Editing a minibinder against a DUF2141 domain-containing protein

Our target is a DUF2141 domain-containing protein from Alphaproteobacteria.

Target sequence: MKRIILASMAAMFGASAYAAPLTVTLDGVRWEGPLYISVQSEDQFMQEEAAASTMVQTPHPGAHNFTFDVPPGAYAVSVWHDDGNGVFDRDAYGRPLDGWAMSGEIGQGAPSFEDVAISVGPDGASVTLQMVYPD

Starting binder sequence: SEELTEEEILELIREHLKDINEVYNKVWKDGEVSYDELVEELKKVGFSEEEAESLAEFLVEYVSPDYGNGFFQVLFFENVIFFIKPKNQ

Here is the predicted structure of the unmutated complex.
Amino acid sequence: MKRIILASMAAMFGASAYAAPLTVTLDGVRWEGPLYISVQSEDQFMQEEAAASTMVQTPHPGAHNFTFDVPPGAYAVSVWHDDGNGVFDRDAYGRPLDGWAMSGEIGQGAPSFEDVAISVGPDGASVTLQMVYPD
Amino acid sequence: SEELTEEEILELIREHLKDINEVYNKVWKDGEVSYDELVEELKKVGFSEEEAESLAEFLVEYVSPDYGNGFFQVLFFENVIFFIKPKNQ
């Protein structure tokens, strides 16, 4: 009887609370240059830290799928498509020149975690991002 | 020397990007940011008066008019890229 309680506690802590699948579908990749994907919690947002990340050296044009294992919580998903120089390019006005994508919606001001975050529950989440290639 | 160079201002923004981004968003209204409000809010998050004035001048003059979200998106991706690239290479 007391051992049943201990087994229940172990099962409750050991199975699901530590990671859930976040599936990212990325549409509209245009060329084969390096593609970087980052998943950041609120405390990591805008900083040099991520809960998960990956890179595809030579992606195919079109759609891609990624799966990340992250604890349940809120996350911003971001994508950068490098044109091969290893630096995020910008025009004379500071606007992005490289392809990019981000979850949620970016307003006209600076990016805000509240506007771009998606919620990952205990069963995971799915999100679809569309690449933007500035002119 | 009292004057921060553009390079020093950009490095300061990169080092404190989250706080400066949050301040900018708090002050931003319909494509405008107030210099006085920027200085006030930057001091609240821990910048010296000289730092806050330099940052606010830069943000009003070079960031606000046409590309607020673009500028911070570029710096955001530069920070993320720096983190990813050192680990992958």
């Amino acid at each position: 009887m007391k051992r049943i309680i201990l087994a229940s506690m172990a099962a409750m802590f050991g199975a699901s609370a530590y990671a859930a699948p976040l599936t990212v579908t990325l549409d509209g990749v245009r060329w084969e240059g390096p593609l970087y994907i980052s998943v950041q919690s609120e405390d990591q947002f805008m900083q040099e830290e991520a809960a998960a990340s990956t890179m595809v050296q030579t992606p195919h044009p079109g759609a891609h799928n990624f799966t990340f294992d992250v604890p349940p919580g809120a996350y911003a998903v971001s994508v950068w498509h490098d044109d091969g120089n290893g630096v995020f390019d910008r025009d004379a006005y500071g606007r992005p020149l490289d392809g990019w994508a981000m979850s949620g919606e970016i307003g006209q001001g600076a990016p805000s975690f509240e506007d771009v975050a998606i919620s990952v529950g205990p069963d995971g989440a799915s999100v679809t991002l569309q690449m933007v290639y500035p002119d | 020397s009292e004057e921060l160079t553009e390079e020093e201002i950009l490095e300061l923004i990169r080092e404190h990007l989250k706080d400066i981004n949050e301040v900018y968003n708090k002050v931003w209204k319909d494509g405008e940011v107030s210099y006085d409000e920027l200085v006030e809010e930057l001091k609240k998050v821990g910048f010296s008066e000289e730092e806050a004035e330099s940052l606010a001048e830069f943000l009003v003059e070079y960031v606000s008019p046409d590309y607020g979200n673009g500028f911070f998106q570029v710096l955001f991706f530069e920070n993320v890229i720096f983190f990813i690239k050192p680990k992958n290479q």

Every structure and every effect on binding that we discuss is computed, and none has been measured.

1. Under Q73Y/F76Y/I84K, the predicted affinity of the starting binder moves upward. In the binder's fourth helix, Gln73 lies against the target's Trp100, Ile106 and Pro111, and Tyr73 trades Trp100 for Met102. One turn along, Tyr76 keeps the phenylalanine's contacts with target Phe45, Met46, Ser78 and Met102, and adds hydrogen bonds to Gln40 and Ser78. In the binder's tail, Ile84 rests on target Tyr36 and Ser53, whereas Lys84 hydrogen-bonds to the backbone of target Glu48. Since the edits arrive together, we cannot divide the credit here. All three go forward in the incumbent, our best design so far.

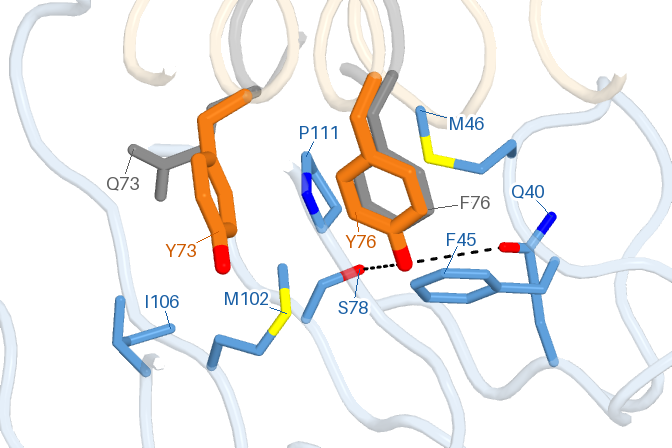
F76Y and Q73Y near target Gln40, Met46, Ser78, Met102 and Pro111, with old side chains in gray, new ones in orange and target residues in blue. The close-ups each come from a single predicted structure, whose polar contacts are dashed; the discussion ignores those that don't recur across predictions.

2. When F82V is introduced into the incumbent, predicted binding holds steady. Binder Phe82, at the end of the fourth helix, leans on the target's Trp80, while the smaller valine finds no lasting partner. Elsewhere, binder Asn69 gains a hydrogen bond to the backbone of target Gly107. Perhaps the aromatic contact is worth little, or perhaps the new bond offsets its loss. The incumbent stays as it is.

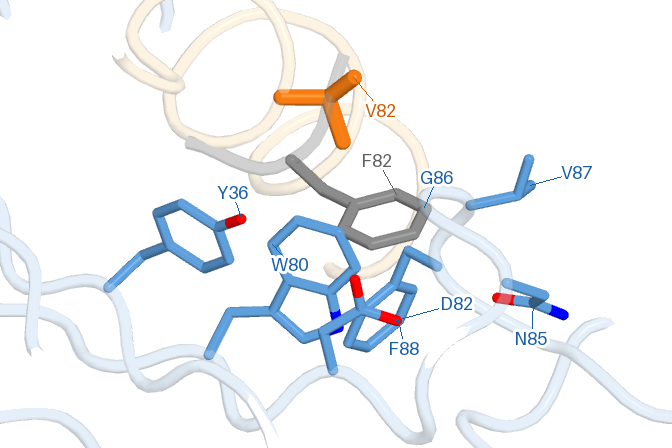
F82V, with target Tyr36, Trp80, Gly86 and Phe88 nearby.

3. Computed affinity after Y73H stands below that of the incumbent. The binder's Tyr73 spans the target's Met102, Ile106 and Pro111, but histidine only grazes Met102. Binder Lys84 also loses its hydrogen bond to target Glu48. A smaller, more polar ring probably covers this hydrophobic patch less well, and we keep the tyrosine.

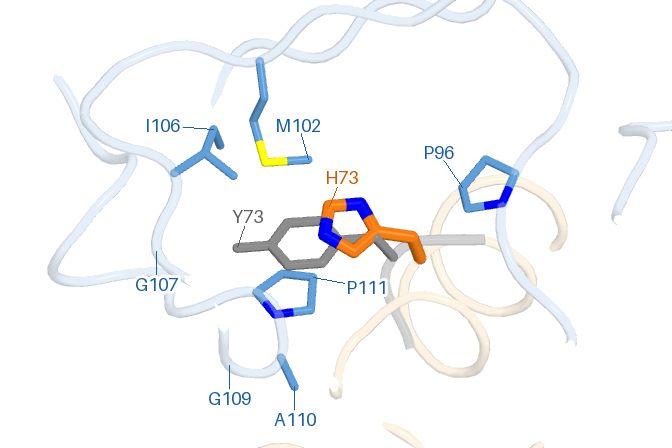
Y73H beside target Met102, Ile106 and Pro111.

4. The predicted outcome of Y76S is a less stable complex. Binder Tyr76 offers a ring to the target's Phe45, Met46 and Met102, and hydrogen bonds to its Gln40 and Ser78. The serine mutant cannot be placed reliably on the target, so we have no new contacts to read. Serine retains a hydroxyl, but is presumably too short to reach those partners or fill the space left by the ring. Tyr76 stays.

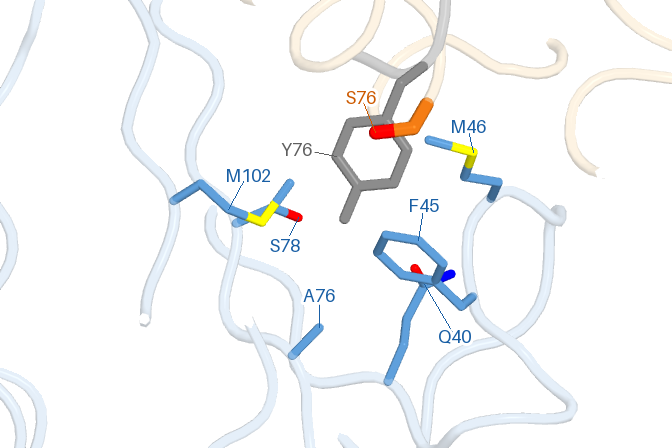
Y76S among target Gln40, Phe45, Met46, Ser78 and Met102.

5. With the incumbent as the baseline, G70S raises predicted affinity. Gly70, early in the binder's fourth helix, has no persistent contact with the target, and serine just brushes the target loop at Gly94, Arg95 and Pro96. So light a touch may not be the whole explanation. Replacing a flexible glycine could also steady the helix. Ser70 joins the incumbent.

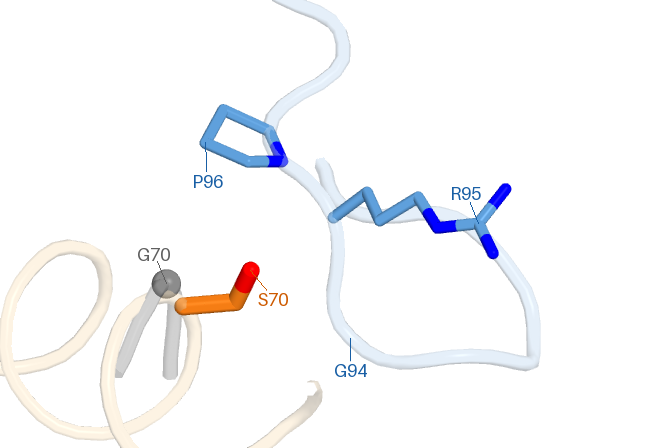
G70S next to target Gly94, Arg95 and Pro96.

6. Under Y73Q, the binder's modelled affinity moves downward. Back at its starting identity, position 73 touches target Trp100 and gives up Met102, Ile106 and Pro111. Its binder neighbors shift too: Tyr67 moves from target Tyr93 to Arg95, and Asn69 from target Gln108 and Gly109 to Ile106 and Gly107. This reversal isolates one edit from the first mutant and shows that Tyr73 contributes in its own right. As with histidine, the likely lesson is that this patch prefers a large, mostly nonpolar ring. We retain Tyr73.

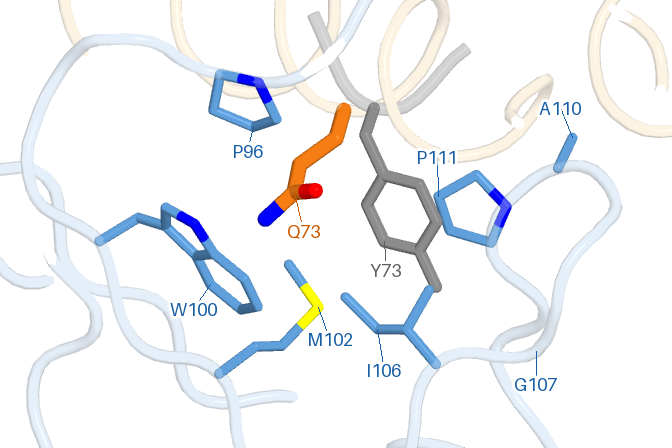
Y73Q with target Trp100, Met102, Ile106 and Pro111.

7. When I81F is introduced into the incumbent, binding is predicted to improve. Ile81, late in the binder's fourth helix, makes only glancing contact with target Ser38. Phenylalanine reaches across the target's strands, meeting Tyr36, Ile37 and Ser38 on one and Ser78, Val79 and Trp80 on another. A broad, flat ring seems to cover this surface better than a short, branched chain. Meanwhile, binder Asn79 gains a hydrogen bond to the backbone of target Met46, and binder Tyr76 leaves target Ser78, hydrogen bond included, and picks up Pro111. This mutant becomes the incumbent.

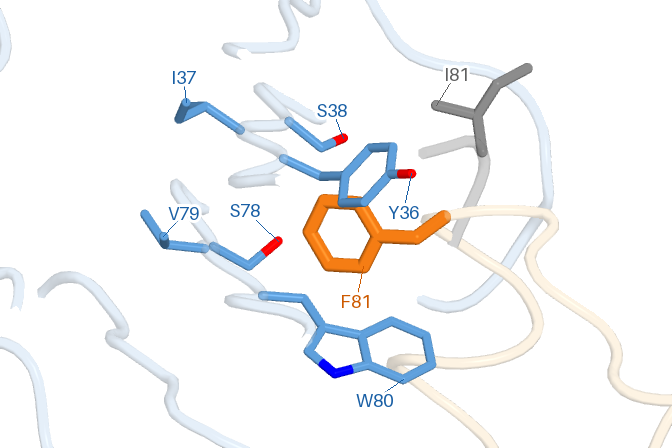
I81F, with the old binder laid onto the new pose, beside target Tyr36, Ile37, Ser38, Ser78, Val79 and Trp80.

8. Expected affinity after E6R stands level with that of the incumbent. The edit reverses a charge in the binder's first helix, but neither glutamate nor arginine keeps any hold on the target, which probably explains the indifference. We leave Glu6 in place.

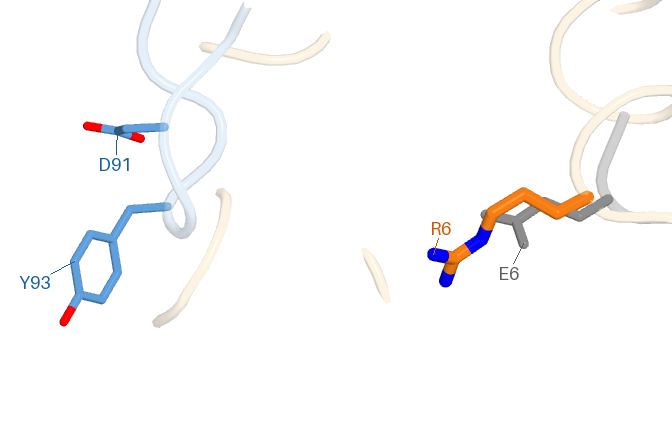
E6R, shown with target Asp91 and Tyr93.

9. The computed outcome of F72M is to destabilize the complex. Phe72, in the binder's fourth helix, covers the target's Ala110 and Pro111, and methionine keeps only Ala110. Binder Tyr73 gains contact with that alanine and binder Tyr76 recovers its hydrogen bond to target Ser78, but these evidently do not compensate. Aromatic rings often stack well against proline, and a flexible methionine may be a poor substitute. Phe72 remains.

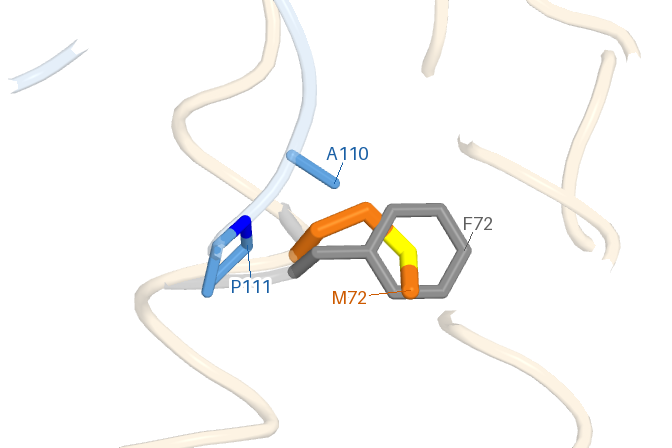
F72M beside target Ala110 and Pro111.

10. With the incumbent as the baseline, F72N lowers predicted affinity sharply. No trustworthy arrangement of the complex emerges, so we can reason only from what is removed, the ring over target Ala110 and Pro111. Asparagine is small and polar, and its faring worse than methionine suggests that this binder position needs nonpolar bulk. Again we keep Phe72.

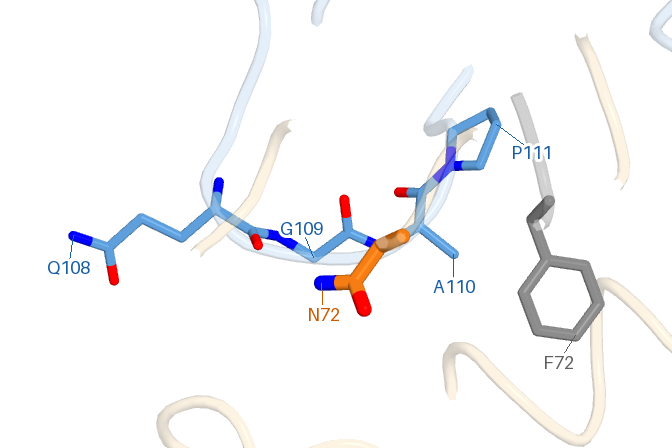
F72N, with the mutant laid onto the earlier design's pose, near target Gln108, Gly109, Ala110 and Pro111.

11. Under L17F, computed affinity moves steeply downward. Leu17, in the binder's first helix, sits against target Met46, and so does phenylalanine. The differences lie elsewhere: binder Asn79 loses its hydrogen bond to the Met46 backbone, while binder Asn69 and Tyr76 gain bonds to target Gly107 and Ser78, respectively. The larger ring may crowd the region around Met46, though the contacts alone do not explain so large a drop. The incumbent keeps its leucine.

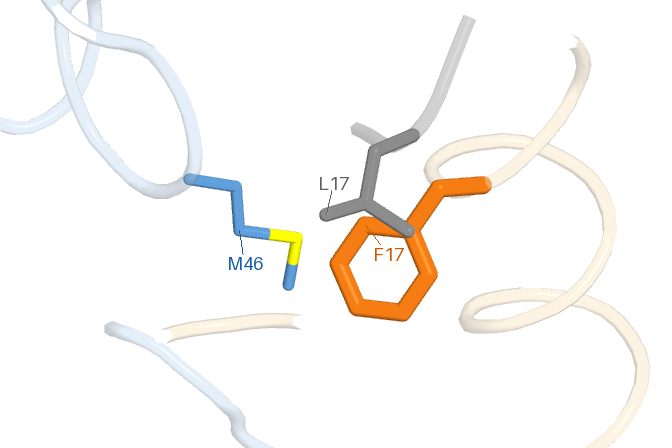
L17F next to target Met46.

12. When F58D is introduced into the incumbent, modelled binding holds steady. Swapping an aromatic ring for a negative charge is drastic chemistry, but this position in the binder's third helix engages the target with neither residue. The result tells us little about how well the binder's own fold tolerates the swap, and the edit is not carried forward.

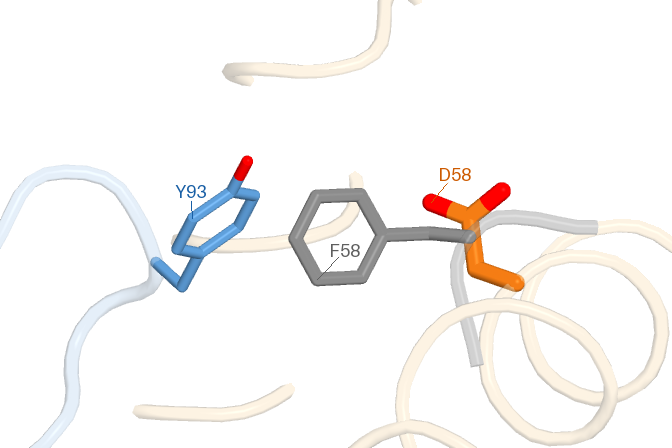
F58D, shown with target Tyr93.

13. Predicted affinity after N21A stands about level with the incumbent's. Asn21, in the binder's first helix, touches target Met46 and hydrogen-bonds to the backbone of Pro111. Alanine keeps only the Met46 contact. Binder Asn25 also loses its bond to target Pro111, and binder Trp28 its contact with target Gly109. These hydrogen bonds may bring little net gain, since the same groups can bond to water when the proteins are apart. The incumbent is unchanged.

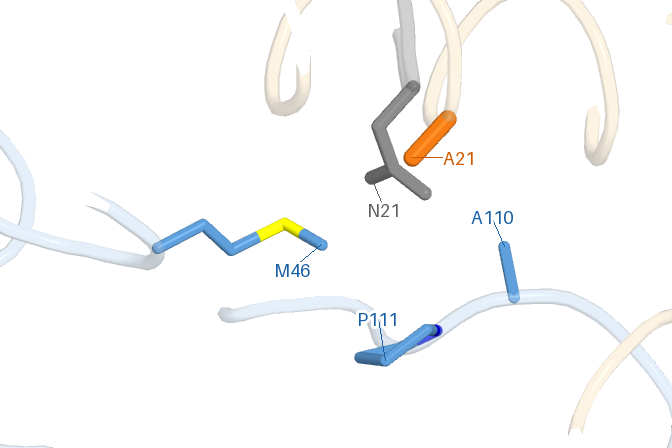
N21A with target Met46, Ala110 and Pro111.

14. F82V, tried on the present incumbent, is predicted to stabilize the complex. We saw this edit make no difference in the second mutant, but the binder has since acquired Ser70 and Phe81. Now it is Phe82 that lacks a lasting contact and Val82 that settles against target Trp80, while binder Asn69 and Tyr73 both gain contact with target Ala110. One plausible reading is that a compact residue fits better once a large ring occupies the position next door. Val82 goes forward.

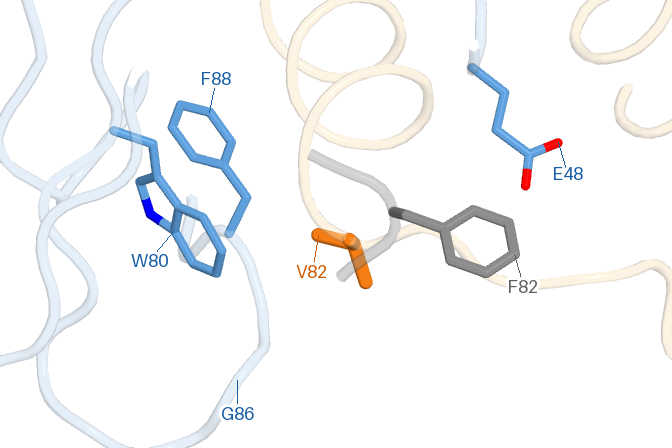
F82V near target Glu48, Trp80, Gly86 and Phe88.

15. With the incumbent as the baseline, N25Q/E78M/F83Q greatly lowers expected affinity. In the binder's first helix, Asn25 lies against target Ala110 and hydrogen-bonds to the backbone of both Ala110 and Pro111. The longer Gln25 keeps the Pro111 bond but shifts onto target Ser112. Binder position 78, in the fourth helix, skims target Phe88 before and after, and position 83, in the tail, stays on target Glu48. Among other changes, binder Lys18, Tyr73 and Tyr76 lose touch with target Asp43, Ala110 and Pro111, respectively. A disturbed fit along the target's Ala110 loop is a reasonable suspect, but we cannot blame any single edit, and none is kept.

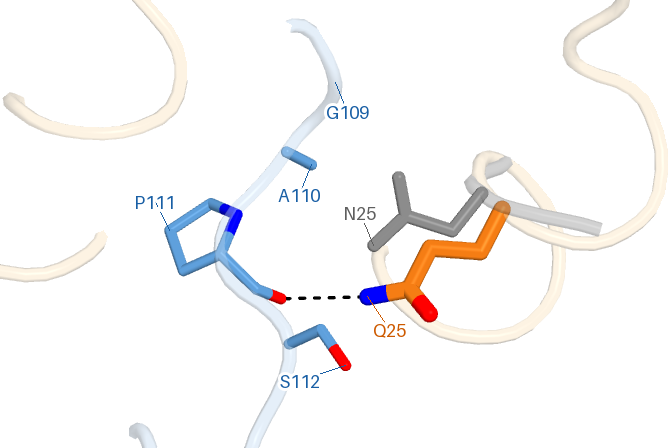
N25Q beside target Gly109, Ala110, Pro111 and Ser112.

16. Under E2Y, predicted affinity does not move. The position lies in the loop at the binder's amino terminus, where neither glutamate nor tyrosine makes a lasting contact with the target. An added ring apparently offers nothing without a surface to meet, and the incumbent stands.

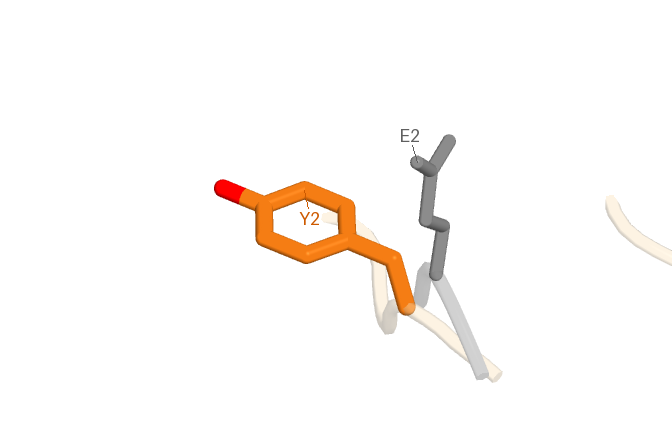
E2Y, with no target residue close enough to be drawn.

Our best design overall is the fourteenth mutant, which carries G70S/Q73Y/F76Y/I81F/F82V/I84K. It is predicted to bind far better than the starting design, and its interface is modelled with confidence.

Final binder sequence: SEELTEEEILELIREHLKDINEVYNKVWKDGEVSYDELVEELKKVGFSEEEAESLAEFLVEYVSPDYGNSFFYVLYFENVFVFKKPKNQ

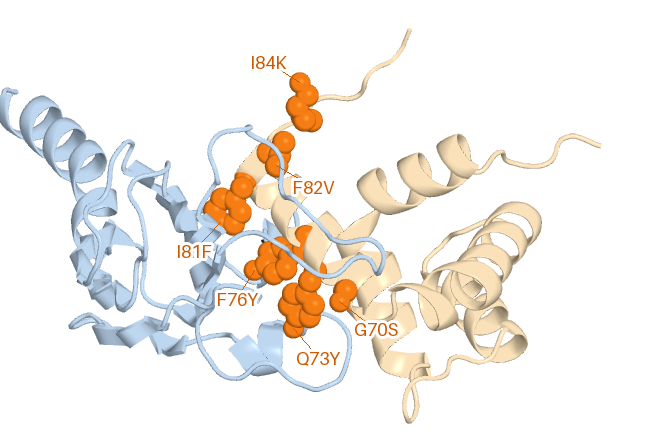
The whole final complex, with the target in pale blue, the binder in pale orange and the side chains that differ from the start as orange spheres.

So what does this target want from a binder? The predictions favor a fourth helix lined with aromatic side chains. Binder Phe72 covers target Ala110 and Pro111, Tyr73 covers the patch around target Met102 and Ile106, Tyr76 sits by target Phe45 and Met46, and Phe81 lies across the target's strands. Binder Phe77 also meets target Trp80, Phe88, Trp100 and Met102, although no mutant tests it. At binder position 76 the ring may matter more than the hydroxyl, whose hydrogen bonds are absent from the final model.

Around these rings, the predictions favor more modest side chains on the binder: serine over glycine at 70, leucine over phenylalanine at 17, and valine at 82 once Ser70 and Phe81 are present. Binder Asn25, Asn69 and Asn79 hydrogen-bond to the target's backbone, but their individual worth is untested, as is that of Lys84. Edits at binder positions 2, 6 and 58, which do not engage the target, bring no predicted gain. What the predictions advise against is extra bulk at 17, the combination N25Q/E78M/F83Q, and trading the rings at 72, 73 or 76 for smaller, more flexible or more polar side chains.